Designing a nanobody against a DUF465 domain-containing protein

The surface this nanobody covers is mostly helical, with a short stretch of loop, and it mixes leucines and other nonpolar side chains with many charged ones. It belongs to the target, a DUF465 domain-containing protein from Alphaproteobacteria.

Target sequence: MTRKSPDEKIMKPYLRKLMREHRNLNRLIDTSKSALAREDLKAMKRLRLRLKDKIVALQRHYYGRGLAG

Starting nanobody sequence: EVQLVESGGGLVQPGGSLRLSCAASGFTLLDYLTSWVRQAPGKGLEWIGRILSPAFIQYNPSLKSLVTISRDNSKNTLYLQMNSLRAEDTATYYCAKSDFVFGEEFSLDDLDYWGQGTTVTVSS

The predicted pose of the binder on its target:
């Protein structure tokens, strides 16, 4: 069974999707703080960090050297 | 080392109820989005729903009245409760893990790890 890698020409839409997901997760964390057990909130914050790391990695792959130079 | 194992499938009469389980190992369900997906014989995959936390559970609108998703963190196990089952609910049911899909968009490519499936047959 073969997994297909993301094509570079679809990376911009995928990056935009992940940025929307990060915003959605931020909103969820903010609106759920008092309703969630501490363990669940910590897990959501860890997921937010992993998502941000993925976004940054993709931004660096797709755009990053242009900004540095 | 990531594994997802579904269980609880079987034969059930129309109008009946069934609870499926998905035991996860190699990762903590608390930290990831996990989905239920089904495939009826001869048909494509149909997303059922996903859970991030008890405060954030999303369902396929067409299946929302049929199903309830829950999670037991101490057992690292995901559940799918199905009620008022009909013949068209006959399918293989899978649980699957994704890293980063919180919005309303769904793609099979977003689901990186899949279980083997458990088969539900609804028949009189």
């Amino acid at each position: 069974m073969t997994r297909k890698s993301p094509d570079e020409k679809i990376m911009k839409p995928y990056l935009r999707k992940l940025m929307r997901e990060h915003r959605n997760l931020n909103r969820l964390i903010d609106t759920s703080k008092s309703a969630l057990a501490r363990e669940d909130l910590k897990a959501m914050k860890r997921l937010r960090l992993r998502l941000k790391d993925k976004i940054v990695a993709l931004q660096r792959h797709y755009y990053g050297r242009g900004l540095a130079g | 080392e990531v594994q997802l194992v579904e269980s609880g499938g079987g034969l059930v009469q129309p109008g009946g109820s069934l609870r499926l389980s998905c035991a996860a190992s190699g990762f903590t369900l608390l930290d990831y989005l996990t989905s239920w997906v089904r495939q009826a014989p001869g048909k494509g995959l149909e997303w059922i729903g996903r859970i991030l936390s008890p405060a954030f559970i999303q369902y396929n609108p067409s299946l929302k009245s049929l199903v309830t998703i829950s999670r037991d963190n101490s057992k690292n196990t995901l559940y799918l409760q199905m009620n008022s089952l009909r013949a068209e609910d006959t399918a293989t049911y899978y649980c699957a893990k994704s890293d980063f899909v919180f919005g309303e968009e769904f793609s099979l490519d977003d689901l990186d790890y899949w279980g083997q499936g458990t088969t539900v047959t609804v028949s009189s």

Every structure and every change in binding described here comes from computer prediction, with nothing measured at the bench. Residues are numbered sequentially along each chain, not by an antibody scheme. All mutations are in the binder, whose three binding loops are CDR1, CDR2 and CDR3. Each design is built from and compared with the reference, meaning the best design so far. The starting nanobody, which cannot be placed on the target with confidence, is the initial reference.

1. What happens on changing serine 107 to aspartate, adding a negative charge to CDR3? With the starting placement uncertain, the serine has no known partner. Result: Predicted binding is about the same, and the mutation is not kept. Asp107 makes no consistent contact with the target, so its charge probably has little to act on.

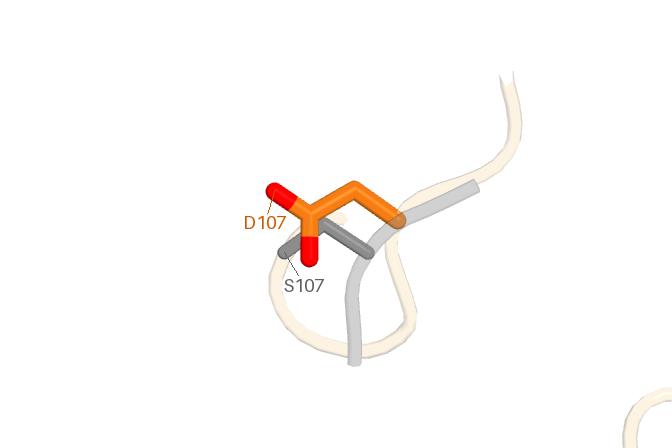
Serine 107 to aspartate, with the old binder laid onto the new pose: the old side chain is gray, the new one orange, and target residues, blue in these close-ups, are too distant to be drawn here. Here and below, any dashes link polar atoms that lie close in one sampled model; some don't hold up in repeat predictions, and the text doesn't count them.

2. What comes of changing leucine 52 to valine in CDR2 and phenylalanine 102 to lysine in CDR3? Neither original residue can be assigned contacts. Result: The design ranks about level with the reference, which stays. With one side chain shortened and an aromatic ring traded for a positive charge, the binder's position remains uncertain.

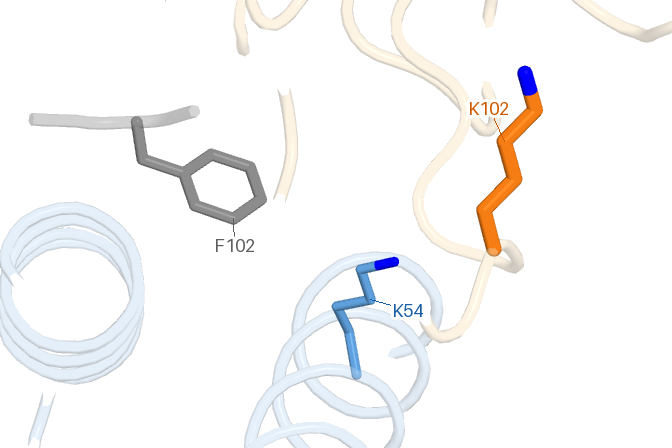
Phenylalanine 102 to lysine near target Lys54, with the old binder laid onto the new pose.

3. Does it matter if we change aspartate 31 to lysine in CDR1 and serine 53 to threonine in CDR2? What the old residues touch is unknown. Result: Computed binding hardly moves, and both mutations are dropped. Reversing a charge and adding a methyl group yields no dependable model of the complex.

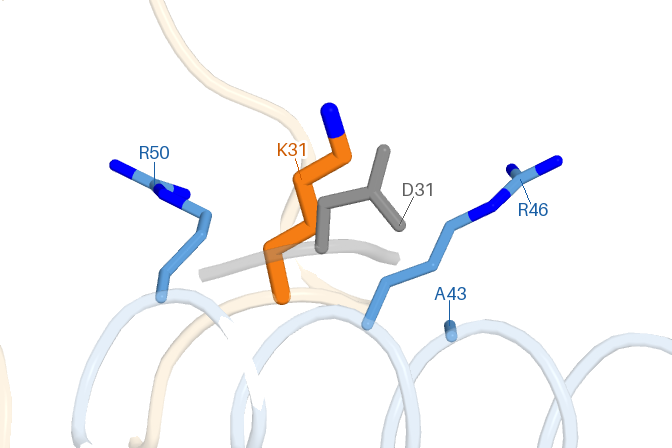
Aspartate 31 to lysine, with target Ala43, Arg46 and Arg50.

4. What about aspartate 31 to glutamate, which keeps the charge and adds one carbon of reach? Again, the aspartate has no established partners. Result: Predicted affinity is essentially unchanged, so the starting nanobody remains the reference. The placement is still too uncertain for contacts to be read.

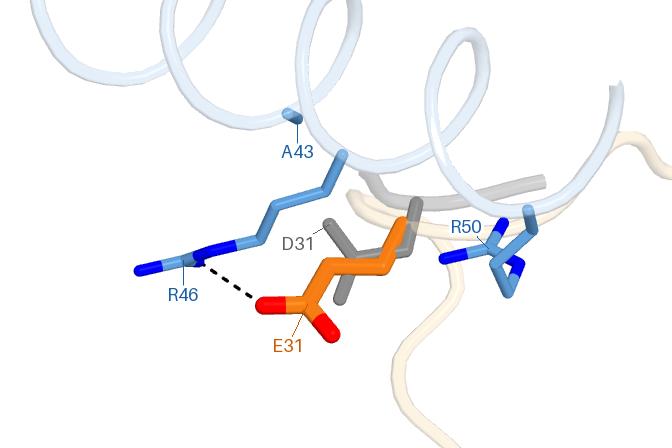
Aspartate 31 to glutamate, with target Ala43, Arg46 and Arg50.

5. How does the binder respond to changing serine 53 to asparagine? This puts an amide in place of a small CDR2 hydroxyl whose contacts are unknown. Result: Predicted binding is far stronger, and this design becomes the reference. The nanobody now has a defined position, with Asn53 resting against target Leu36 in the loop and Asp40 in the adjoining helix. This single mutation accounts for the gain. Asparagine reaches farther than serine or threonine while staying polar, which may suit a spot where a leucine lies beside an acid.

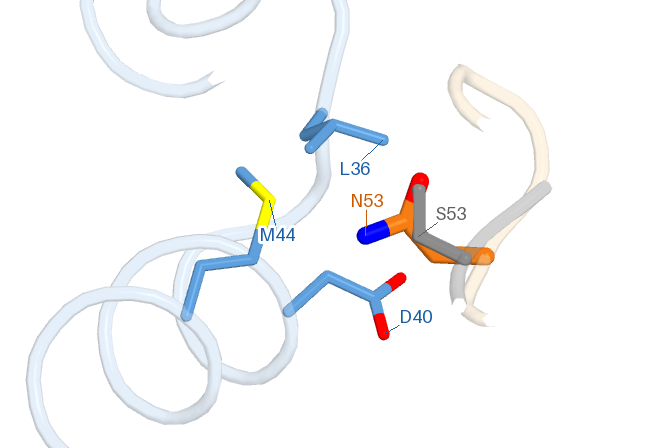
Serine 53 to asparagine, with target Leu36, Asp40 and Met44.

6. What follows from changing tyrosine 32 to glutamine, asparagine 53 to phenylalanine and glutamate 105 to tyrosine? Tyr32 in CDR1 lies against target Arg50, and Asn53 against target Leu36 and Asp40. Glu105 in CDR3 touches target Lys17 and forms a salt bridge, a pairing of opposite charges, with target Arg20. Result: The design ranks far lower and is discarded. The binder can no longer be placed reliably. A bulky ring at 53 and the loss of the acid at 105 are both plausible causes, but the three mutations cannot be separated here.

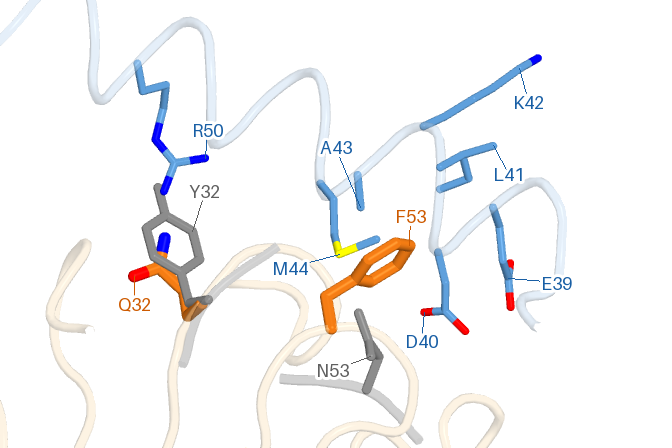
Asparagine 53 to phenylalanine and tyrosine 32 to glutamine, laid onto the earlier design's pose, with target Glu39 through Met44 and Arg50.

7. What is the effect of leucine 30 to phenylalanine together with glutamate 105 to arginine? Leu30 in CDR1 sits against target Glu39, Asp40 and Ala43, while Glu105 meets target Lys17 and Arg20. Result: Computed binding goes down, and the reference stands. Phe30 retains only target Glu39, and Arg105 finds no lasting partner, although binder Asp31 gains a backbone hydrogen bond to target Arg50. The two basic target residues probably repel an arginine at 105, and the rigid ring at 30 may fit the helix less well than leucine.

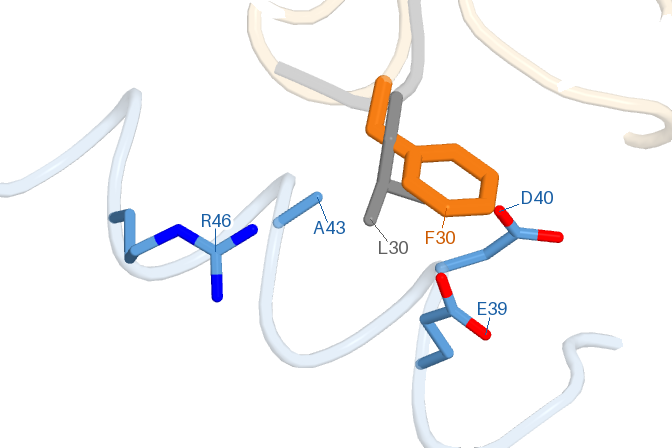
Leucine 30 to phenylalanine, with target Glu39, Asp40, Ala43 and Arg46.

8. How does a design with proline 54 to threonine and phenylalanine 100 to threonine fare? Pro54 in CDR2 only grazes target Leu36 and Asp40. Phe100 in CDR3 nestles among target Leu18, Leu47, Arg50, Leu51 and Lys54. Result: Predicted affinity is far lower, and neither mutation is kept. No trustworthy placement remains. Threonine may be too small and polar for this leucine-rich patch, and removing proline may loosen CDR2; either could be responsible.

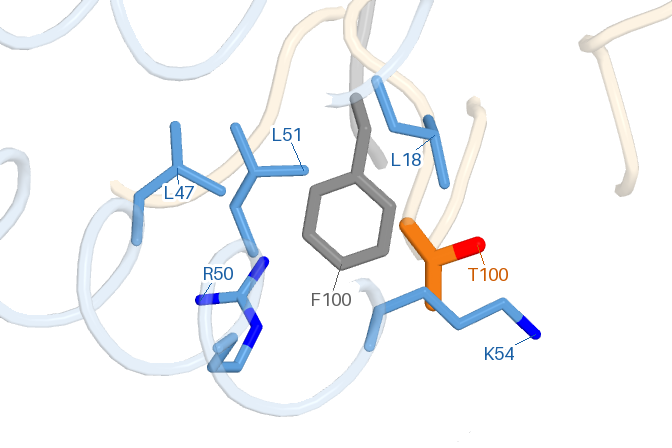
Phenylalanine 100 to threonine, laid onto the earlier design's pose, with target Leu18, Leu47, Arg50, Leu51 and Lys54.

9. What does glutamate 105 to tryptophan do on its own? The glutamate lies along target Lys17 and pairs with target Arg20. Result: The mutation is expected to reduce affinity greatly and is rejected. Trp105 has no stable contact with the target. Elsewhere, binder Phe100 loses target Leu47, and binder Asp110 loses its salt bridge to target Lys17. This design isolates position 105, and it suggests that an acid facing this basic patch helps hold other parts of CDR3 in place.

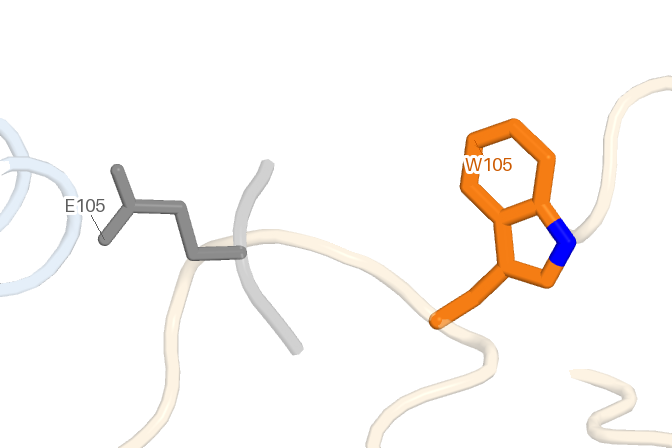
Glutamate 105 to tryptophan, with the old binder laid onto the new pose and no target residue near enough to draw.

10. What happens with leucine 30 to isoleucine, alanine 55 to leucine and phenylalanine 56 to asparagine? Leu30 contacts target Glu39, Asp40 and Ala43. In CDR2, Ala55 touches target Leu36 and Phe56 touches target Leu28. Result: Computed binding goes up, and all three mutations enter the new reference. Ile30 keeps the same partners, Leu55 covers target Ala35 as well as Leu36, and Asn56 stays against target Leu28 while hydrogen bonding to target Ser32. Binder Asp31 gains a backbone hydrogen bond to target Arg50, and binder Phe102 picks up target Asn24 and Leu28, though Phe100 loses target Leu47. Fuller coverage of the target loop and the added polar contacts may explain the gain, but no single mutation can be credited.

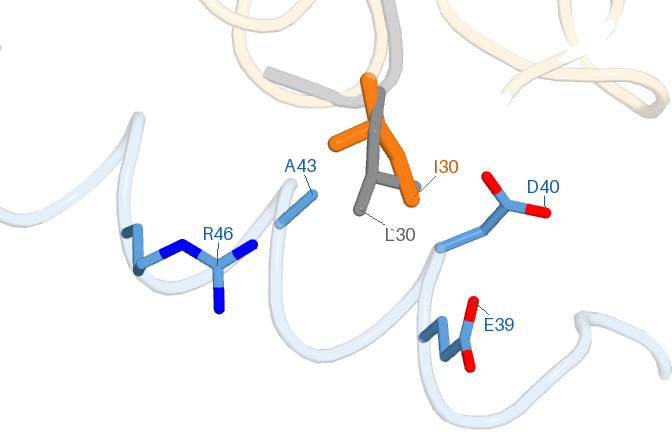
Leucine 30 to isoleucine, with target Glu39, Asp40, Ala43 and Arg46.

11. Does changing tyrosine 32 to aspartate make a difference? The tyrosine rests against positively charged target Arg50. Result: Predicted binding is about as strong as before, so tyrosine stays. Asp32 forms a salt bridge with that arginine, binder Asp99 gains a hydrogen bond to target Tyr14, and Phe100 adds target Leu18 and Leu47. However, binder Val101 loses target Lys17 and Glu21. The gains and losses may cancel, and salt bridges exposed to water often add little.

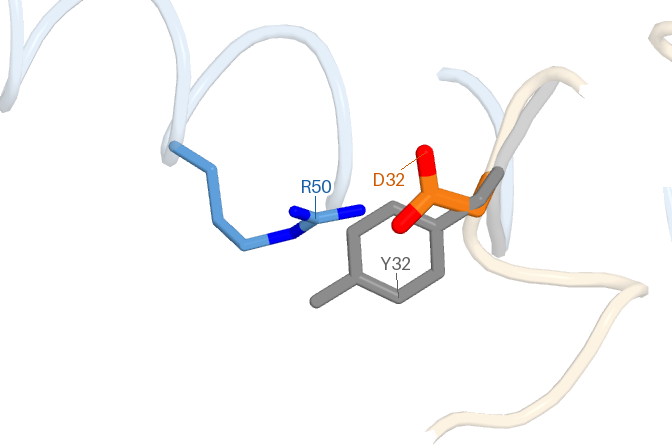
Tyrosine 32 to aspartate, with target Arg50.

12. What comes of isoleucine 30 to leucine, asparagine 56 to tyrosine and glutamate 105 to tyrosine? Ile30 touches target Glu39, Asp40 and Ala43, and Asn56 meets target Leu28 and Ser32. Glu105 has a backbone hydrogen bond to target Lys17 and its salt bridge to target Arg20. Result: Predicted binding is far weaker, and the reference is retained. Leu30 keeps the same neighbors, Tyr56 keeps target Leu28 without the hydrogen bond to Ser32, and Tyr105 only brushes target Lys17 and Arg20. Binder Leu52 gains target Leu47, but Val101 loses target Lys17 and Glu21, and Phe102 loses target Asn24. Design 9 makes the missing acid a likely contributor, though the other mutations may share the blame.

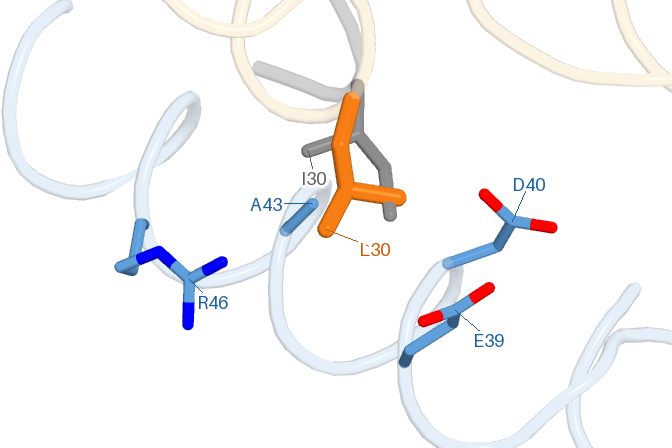
Isoleucine 30 to leucine, with target Glu39, Asp40, Ala43 and Arg46.

13. How do asparagine 53 to serine, phenylalanine 100 to glycine and glutamate 105 to tyrosine act together? Asn53 contacts target Leu36 and Asp40, Phe100 lies on target Arg50, Leu51 and Lys54, and Glu105 engages target Lys17 and Arg20. Result: Computed binding goes down sharply, and the design is set aside. Ser53 reaches only target Leu36, Gly100 scarcely meets target Leu47, and Tyr105 has no regular partner. Binder Pro54 and Asn73 gain contacts with target Asp40, while Val101 loses target Lys17. All three mutated positions give up interactions, so the cost is plausibly shared.

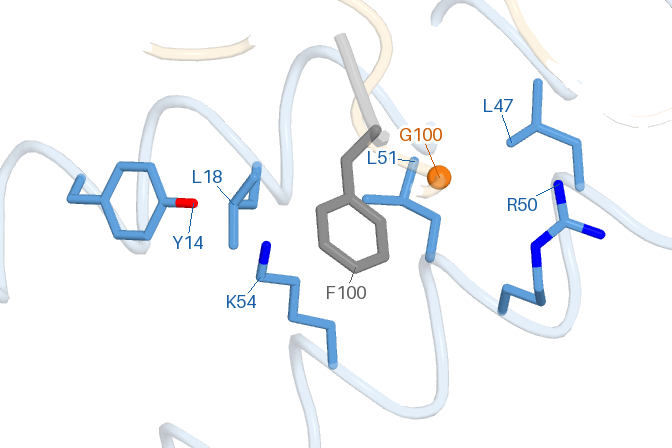
Phenylalanine 100 to glycine, with target Tyr14, Leu18, Leu47, Arg50, Leu51 and Lys54.

14. What if we change valine 101 to glutamine, a longer and more polar residue? This CDR3 valine sits against target Lys17 and Glu21. Result: The design ranks about the same, and valine is retained. Gln101 only skims target Glu21, while binder Asp99 gains a salt bridge to target Lys54 and Phe100 adds target Leu18 and Leu47. The loop seems able to make up nearby for what it loses at 101.

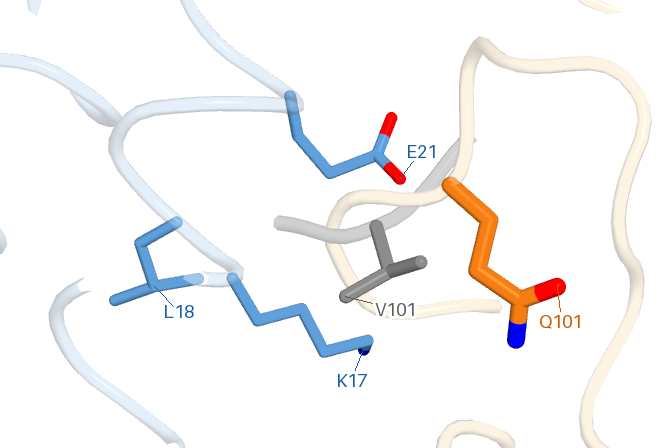
Valine 101 to glutamine, with target Lys17, Leu18 and Glu21.

15. What is the effect of tyrosine 32 to arginine? The tyrosine's partner is target Arg50. Result: Predicted affinity stays about level, and the reference is unchanged. Arg32 brings its positive charge close to that of target Arg50 with no evident penalty. Since tyrosine, aspartate and arginine rank alike, charge at this position probably matters little, perhaps because water screens it.

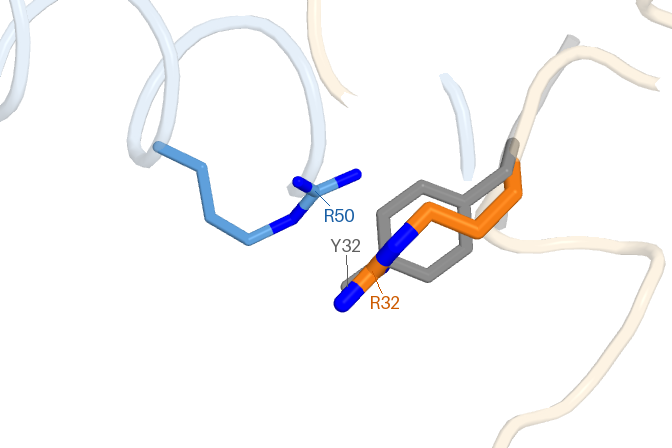
Tyrosine 32 to arginine, with target Arg50.

16. How does glutamate 104 to aspartate, a shorter acid in CDR3, compare? The glutamate makes only glancing contact with target Glu21. Result: Computed binding holds roughly steady, and the mutation is not adopted. Asp104 lightly touches target Glu21 and Asn24, so neither acid appears to contribute much to the interface.

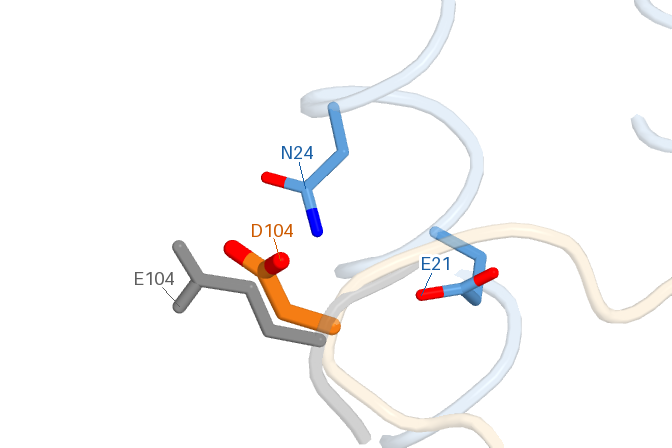
Glutamate 104 to aspartate, with target Glu21 and Asn24.

17. What happens with threonine 28 to arginine and phenylalanine 100 to isoleucine? Thr28 in CDR1 has no persistent target contact, while Phe100 lies on target Arg50, Leu51 and Lys54. Result: Predicted affinity is higher, and both mutations are carried into the reference. Ile100 rests on target Arg50 and Leu51. Binder Asp99 gains a backbone hydrogen bond to target Arg50, and Glu105 gains both packing and a backbone hydrogen bond with target Glu21. Arg28 sits near the like-charged target Arg46, which does not explain an improvement. A compact but still hydrophobic residue at 100 may let CDR3 settle more closely, though neither mutation is tested alone.

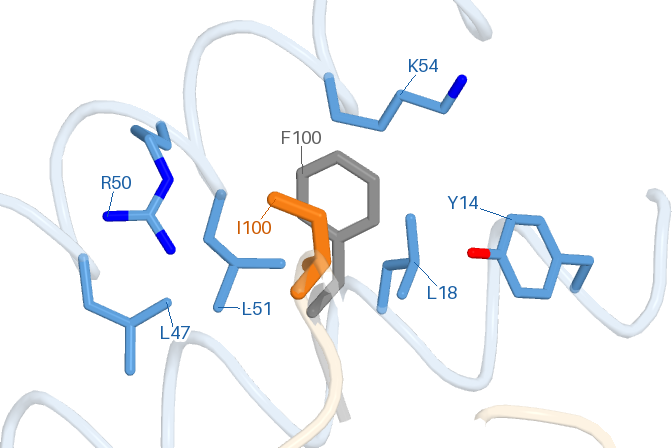
Phenylalanine 100 to isoleucine, with target Tyr14, Leu18, Leu47, Arg50, Leu51 and Lys54.

Design 17 is the best overall, with predicted binding far stronger than that of the starting nanobody and a confidently modelled interface. It differs from the start by carrying Arg28, Ile30, Asn53, Leu55, Asn56 and Ile100.

Final sequence: EVQLVESGGGLVQPGGSLRLSCAASGFRLIDYLTSWVRQAPGKGLEWIGRILNPLNIQYNPSLKSLVTISRDNSKNTLYLQMNSLRAEDTATYYCAKSDIVFGEEFSLDDLDYWGQGTTVTVSS

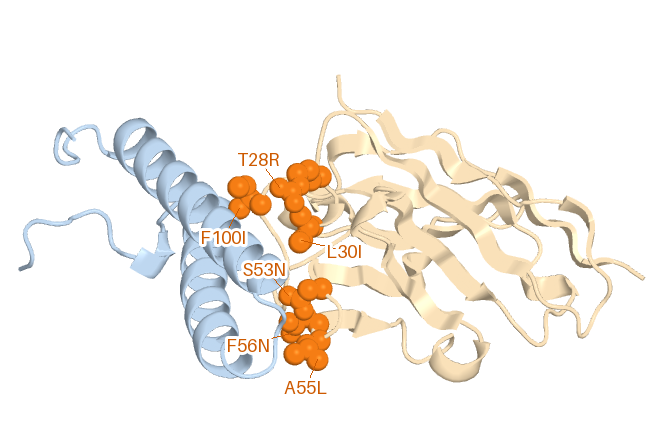
The whole final complex, with the target in pale blue, the binder in pale orange and the side chains that differ from the start as orange spheres.

What does this target want from a binder? Around the target's loop, the predictions favor asparagine at binder position 53, against target Leu36 and Asp40, the one gain traced to a single mutation. They also favor, as a group, aliphatic Ile30 on target Glu39, Asp40 and Ala43, Leu55 on target Ala35 and Leu36, and polar Asn56 beside target Leu28. In the final model, binder Leu52 covers target Met44, and salt bridges join binder Asp31 to target Arg46 and binder framework Arg71 to target Asp40.

In CDR3, the predictions favor glutamate at 105, facing target Lys17 and Arg20, and a hydrophobic side chain such as isoleucine at 100, against target Arg50 and Leu51. Binder Asp110 also pairs with target Lys17, and the ring of binder Phe102 spans target Glu21, Asn24, Leu25, Leu28 and Leu47, though neither position is tested alone. Backbone hydrogen bonds tie this loop to target Lys17, Glu21 and Arg50. Binder positions 32, 101 and 104 tolerate the single mutations tried.

Above all, the predictions argue against an aromatic or positive residue at 105, since every design with one ranks lower. On the weaker evidence of combined mutations, they also disfavor glycine or threonine at 100, threonine in place of Pro54, and phenylalanine at 30 or 53.